Student: The target is a putative type IV pilus assembly PilZ protein from Desulfobacterales: MRPDERRKYPRIKTDNLMSYACTDDTGQELNQGIGTALDISQGGLLLESHSPIEAKKILLTFIDPDNEFFEINGEIAYCKEIKTGMFQTGIRFSENNKNIRKAIVSIVKTYNVQKQSEK

The starting nanobody, numbered sequentially along its chain, is: QVQLQESGGGLVQAGGSLRLSCAASGRIDNIDFMGWFRQAPGKEREFVAAIMWRGDGGYDADSVKGRFAISRDNAKNTVYLQMNSLKPEDTAVYYCAAFDIVRSSSGKKASIYWGQGTQVTVSS

Folding the sequences together gives this model.
């Protein structure tokens, strides 16, 4: 995510569980973990985790409660510690694919139901 | 071939506490992480909390942050959800889930294993 640039796609607030695996340029896995997506768009997402993510590439697995997994390849734009032991990582998607759209559809459905119940 | 058995649900007054348990059995060696989801009447199933089965870290949804805590006991193959300061909005069926995420060249898909669910009802 590049906060000083105008976004091409709107961001959708979310609170979705993500699994991730970081890789080097040769495809070797460096580490993996879990976190939550705080927002998502067709171009990227913001991931919150308990560990810093110090890699160039990341494979994200979006976990749909309806038992579907959506794998999304991304590149790390920045990683910032927002408080002790909590990190937010901006991720730019490597290419537009249908898995990104499927993930967004799933999040939009959940967000609309959640917003109605908060009334 | 993973089987999950939830327990600990029930009726509790607002402000009260419950502890959910989820015991895993079967082929659990490949489980990467476990978690809890919930579904209230008329709503979609939503994420509550998850924990790495090995290694560091658990995560809570914003709606339960500070009130719920996930933990695990690997010797008993069990994950727990401690629920404090319960609100009527927490009323739901709570499902345990186990995640076997395979990223091999074999093309094997990731798998979610679900429990049957346990009802939590929080009265005013």
């Amino acid at each position: 995510m590049r906060p000083d640039e105008r976004r091409k796609y709107p961001r959708i607030k979310t609170d979705n569980l993500m699994s991730y695996a970081c890789t080097d340029d040769t495809g070797q896995e460096l580490n993996q973990g879990i976190g939550t997506a705080l927002d998502i768009s067709q171009g990227g997402l913001l991931l919150e985790s308990h560990s810093p993510i110090e890699a160039k590439k990341i494979l994200l697995t979006f976990i749909d409660p309806d038992n579907e997994f959506f794998e999304i390849n991304g590149e790390i734009a920045y990683c910032k510690e927002i408080k002790t032991g909590m990190f937010q990582t901006g991720i730019r998607f490597s290419e537009n694919n249908k898995n990104i759209r499927k993930a967004i559809v799933s999040i939009v459905k959940t967000y609309n139901v959640q917003k109605q119940s908060e009334k | 071939q993973v089987q999950l058995q939830e327990s600990g649900g029930g009726l509790v007054q607002a402000g009260g506490s419950l502890r959910l348990s989820c015991a895993a059995s079967g082929r659990i060696d490949n489980i990467d992480f476990m978690g809890w989801f919930r579904q209230a009447p008329g709503k979609e199933r939503e994420f509550v909390a998850a924990i790495m089965w090995r290694g560091d870290g658990g995560y809570d949804a914003d709606s339960v942050k500070g009130r719920f805590a996930i933990s695990r006991d690997n010797a008993k193959n069990t994950v727990y959800l401690q629920m404090n300061s319960l609100k009527p909005e927490d009323t739901a069926v709570y499902y345990c889930a186990a995640f076997d995420i395979v990223r091999s060249s074999s093309g094997k898909k990731a798998s979610i294993y679900w429990g049957q669910g346990t009802q939590v009802t929080v009265s005013s």

Tutor: None of these binders has been made or assayed, so all structures and binding effects are predictions.

Student: What does F33→R/G58→A do to the nanobody?

Tutor: It is strongly disfavored by the calculation, which finds no reliable placement for it. In CDR1, F33 originally rests against target S19, I34 and I63, while G58 in CDR2 only grazes target H50. Burying a charge among isoleucines is probably costly, though the mutations are not separated.

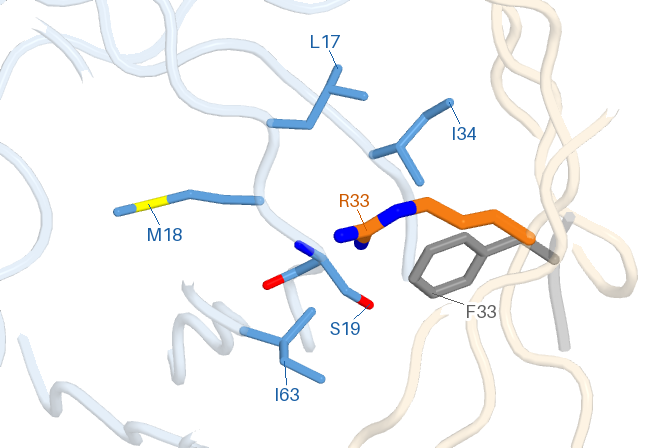
F33→R beside target L17, S19, I34 and I63, with the old side chain gray, the new one orange and target residues blue. Each close-up shows one of several predicted models, with close polar atoms joined by dashes; the text counts only contacts that most of the models share.

Student: And D29→S/M52→L/S106→T, again from the starting design?

Tutor: A predicted gain, making this variant the parent for further mutations. In CDR2, L52 keeps methionine's contacts with target G33 and I34 and adds Q32. Positions 29 and 106 make no lasting contact. The binder shifts: its D32 hydrogen-bonds to target S19, A50 meets target I34, and R103 trades a hydrogen bond with target Q32 for a salt bridge with E71. Leucine may encourage this fit, but its role is not isolated.

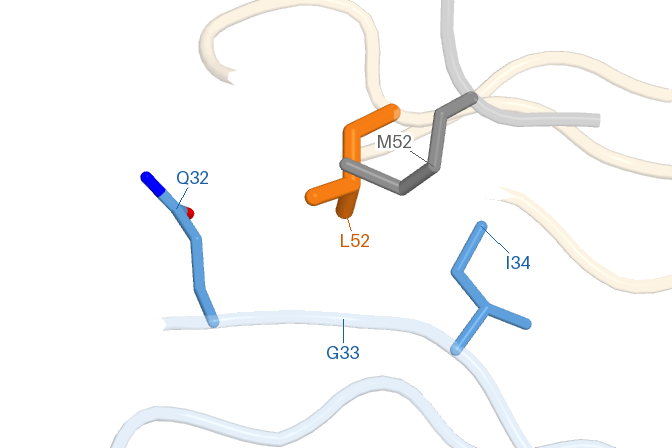
M52→L beside target Q32, G33 and I34.

Student: How does I101→L/S105→A in CDR3 fare?

Tutor: It is predicted to diminish binding. Either residue at 101 touches target I63 and F69, and neither at 105 engages the target, so the contacts leave the loss unexplained.

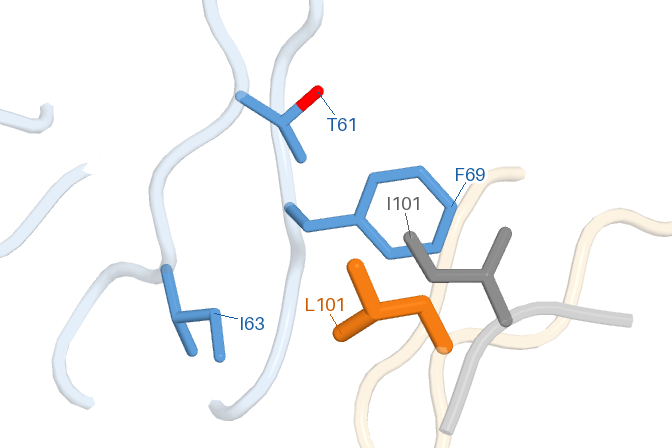
I101→L near target T61, I63 and F69.

Student: What about R54→K/G58→T in CDR2?

Tutor: The calculation favors it, and both mutations carry forward. The reason is unclear: position 54 still only brushes target Q32, as 58 does I34 and H50, while binder D60 loses a hydrogen bond to target H50.

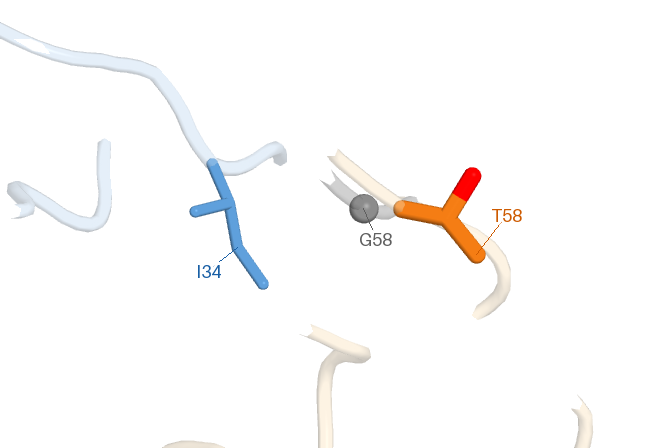
G58→T next to target I34.

Student: And G57→Q/A110→P?

Tutor: A large predicted loss, with no dependable binding pose. The parent's G57 skims target I34, and A110 in CDR3 sits against target I63 and F69. Losing glycine's flexibility or imposing proline's rigid ring could distort these loops.

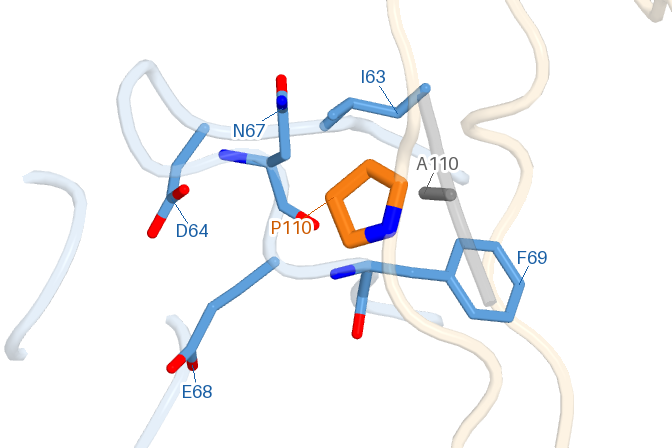
A110→P overlaid on the parent's pose, near target I63, N67 and F69.

Student: What happens with M34→V/D100→W?

Tutor: It is predicted to boost binding and becomes the parent. Binder position 34 in CDR1 has no stable target contact, and 100 in CDR3 only grazes target I63, before and after. Binder Y59 gains a hydrogen bond to target T36 and stops packing against E48. The benefit may be indirect, perhaps through loop shape.

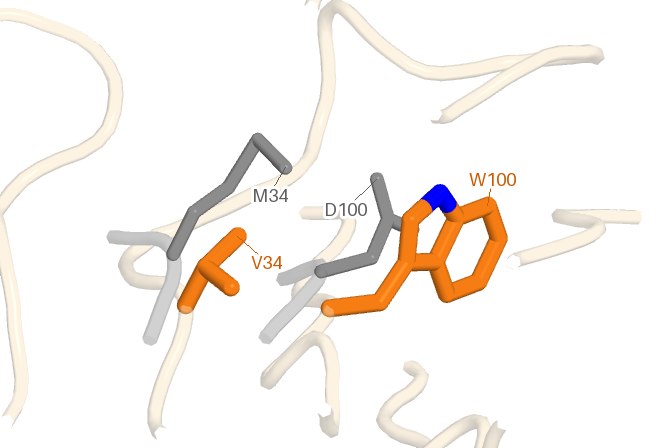
D100→W and M34→V, with no target residue near enough to draw.

Student: How about F33→Y/L52→F/I112→R?

Tutor: This variant is disfavored. Y33 keeps the contacts with target L17, S19 and I34, F52 additionally reaches target S19, and R112 in CDR3 adds a hydrogen bond to the backbone of target I63. However, binder K54 loses its backbone hydrogen bond to target Q32. The bulkier side chains may fit less comfortably despite touching more.

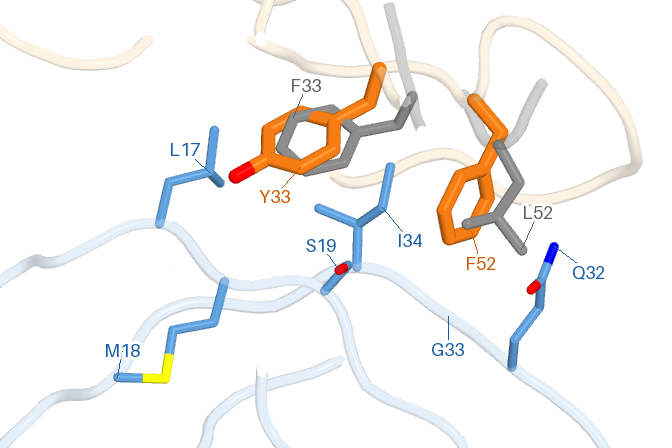
L52→F and F33→Y among target L17, S19, Q32 and I34.

Student: And A50→T/Y59→D in CDR2?

Tutor: Predicted binding falls sharply, and no convincing complex emerges. The parent's A50 touches target I34, while Y59 lies across target L17, I34, G35, T36, S49 and H50, hydrogen-bonding to T36 and E48. Aspartate would give up that broad surface and might repel E48; threonine could also crowd I34.

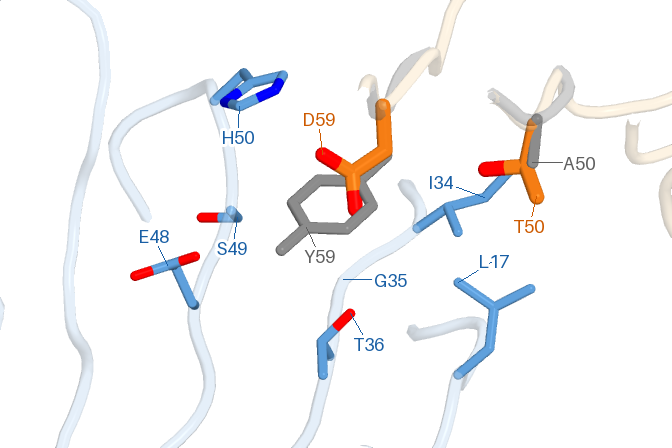
Y59→D and A50→T overlaid on the parent's pose, near target I34, T36, E48 and H50.

Student: What does L52→M/F99→L/G107→R give?

Tutor: A large predicted loss. M52 retains leucine's partners, L99 in CDR3 still touches target I63, and R107 finds no steady partner. Yet binder I101 and A110 lose target I63, and Y59 loses target L17. The ring of F99 may help organize the hydrophobic packing around I63.

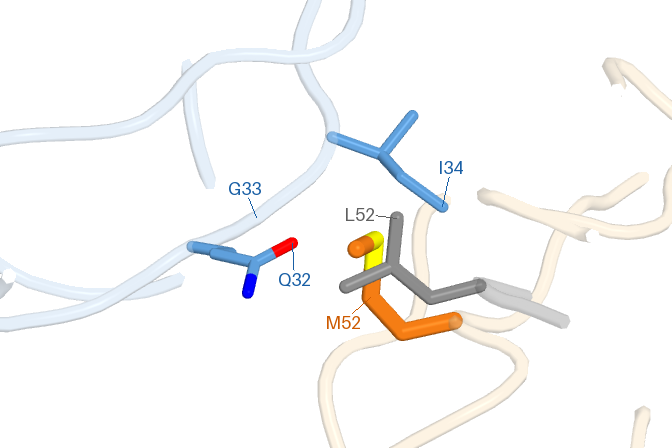
L52→M beside target Q32, G33 and I34.

Student: And D32→Y/W100→D/S111→T?

Tutor: The calculation strongly disfavors it. In CDR1, Y32 keeps a hydrogen bond to target S19, adds one to T61 and packs against both. Positions 100 and 111 stay marginal, while binder Y59 loses target L17. Undoing the earlier tryptophan mutation may contribute, but the contacts do not settle the cause.

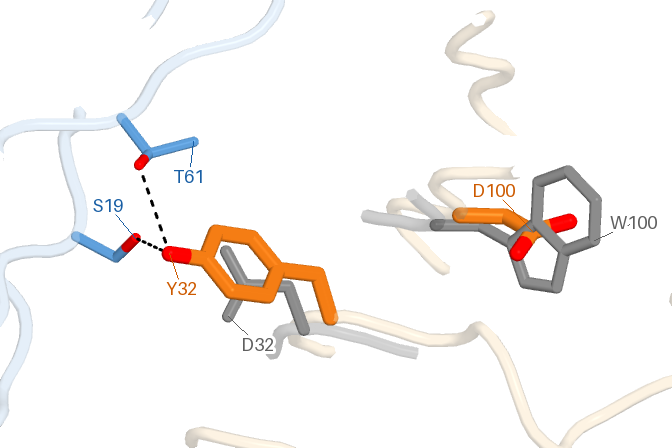
D32→Y and W100→D, with target S19 and T61.

Student: What about Y59→N/S111→T?

Tutor: It is predicted to diminish binding. N59 touches target I34 and H50 and hydrogen-bonds to the I34 backbone, but lacks tyrosine's bonds to T36 and E48. T111 settles against target N67. Asparagine is probably too short to span the tyrosine's patch.

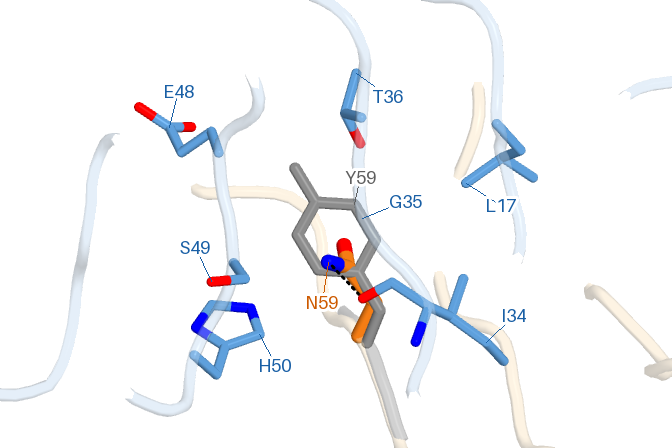
Y59→N facing target I34, T36, E48 and H50.

Student: How does D32→Q/A110→N do?

Tutor: The predicted loss is large. Binder Q32 lacks aspartate's hydrogen bond to target S19, and N110 keeps target F69 but loses I63. Binder K54, Y59 and K108 also shed contacts, although F33 gains target I63. A polar amide at 110 may suit this hydrophobic spot poorly, but either mutation could be responsible.

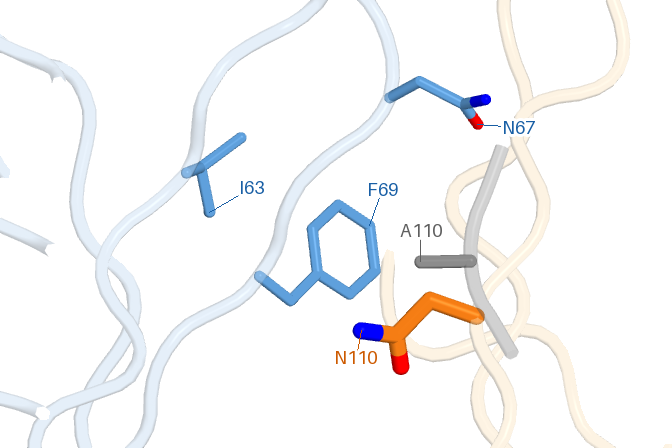
A110→N near target I63, N67 and F69.

Student: And Y59→R/S111→R?

Tutor: Predicted binding is essentially unchanged, so the parent stays. R59 covers target I34, G35 and H50, hydrogen-bonds to T36 and the E48 backbone, and forms a salt bridge with E48. R111 leans on target N67. Arginine's reach and hydrogen-bond donors plausibly replace much of what tyrosine supplies.

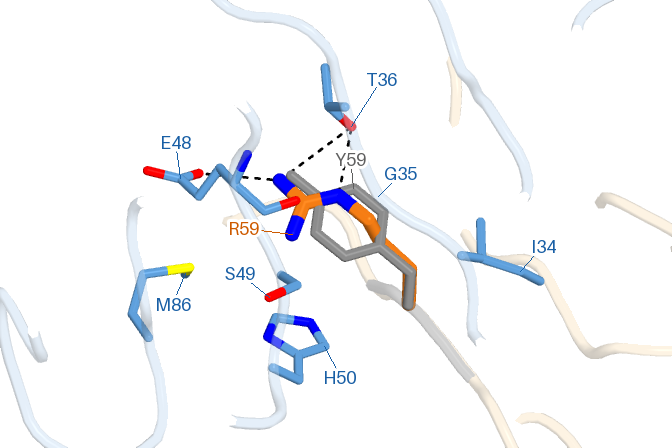
Y59→R facing target I34, T36, E48 and H50.

Student: What comes of L52→F/G55→T/I112→V?

Tutor: It is heavily disfavored and cannot be placed reliably. In the parent, L52 lies along target Q32 to I34, G55 brushes target Q32, and I112 touches target I63 while its backbone bonds to N67. Crowding in CDR2 or valine's shorter reach could be at fault.

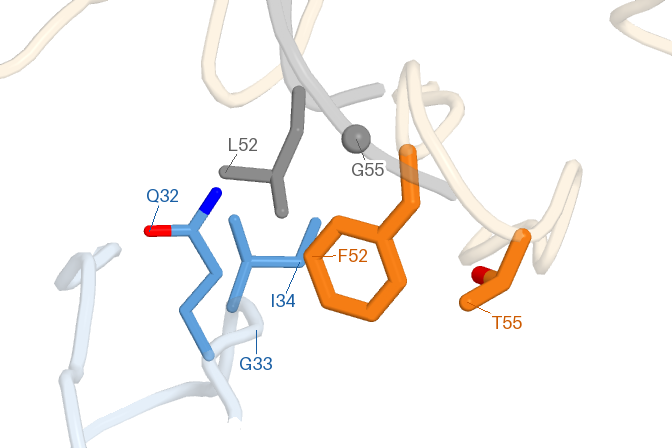
L52→F and G55→T with target Q32, G33 and I34.

Student: And L52→P/G57→V/K108→R?

Tutor: It is predicted to diminish binding greatly. P52 retains only target I34, and V57 grazes target S51 instead of I34. In CDR3, R108 keeps the salt bridge to target E71 but leaves F69. The binder shifts, and its Y59 loses target G35 and the hydrogen bond to E48. Proline and valine may be reshaping CDR2.

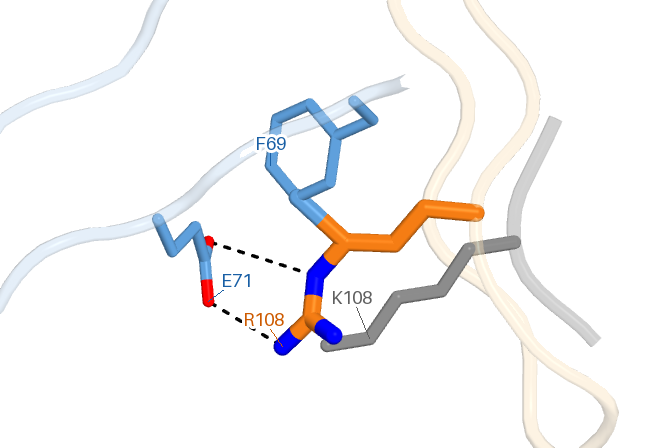
K108→R beside target F69 and E71.

Student: Which design is best overall?

Tutor: The parent carrying D29→S/M34→V/M52→L/R54→K/G58→T/D100→W/S106→T, a large predicted gain over the start, with a confidently modelled interface: QVQLQESGGGLVQAGGSLRLSCAASGRISNIDFVGWFRQAPGKEREFVAAILWKGDGTYDADSVKGRFAISRDNAKNTVYLQMNSLKPEDTAVYYCAAFWIVRSSTGKKASIYWGQGTQVTVSS

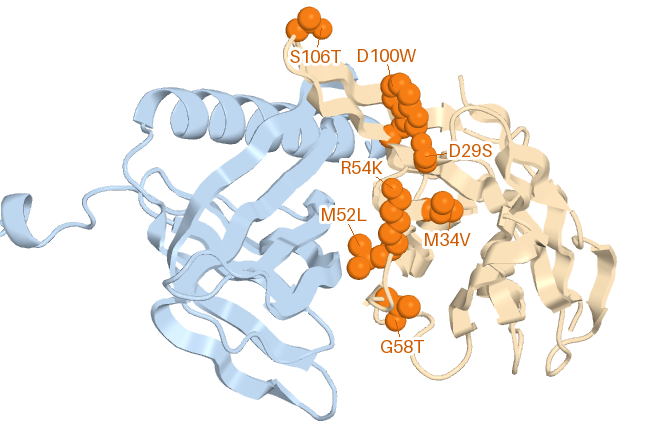
The final complex, with the target pale blue, the binder pale orange and side chains that differ from the start as orange spheres.

Student: So what does this target want from a binder?

Tutor: The predictions favor hydrophobic cover in two areas: binder F33, A50 and L52 around target I34, and binder F99, I101, A110 and I112 over the target's I63 and F69 patch. Binder position 59 suits a long hydrogen-bond donor, tyrosine or apparently arginine, reaching target T36 and E48. Among the polar contacts, binder D32 bonds to target S19, while positive R103 and K108 pair with target E71.

Because the mutations come in groups, individual blame is tentative. Still, the calculation disfavors variants with a charge at binder position 33, a short polar or acidic residue at 59, phenylalanine or proline at 52, or larger residues replacing G55, G57 or A110. Extra contacts alone do not ensure a predicted gain.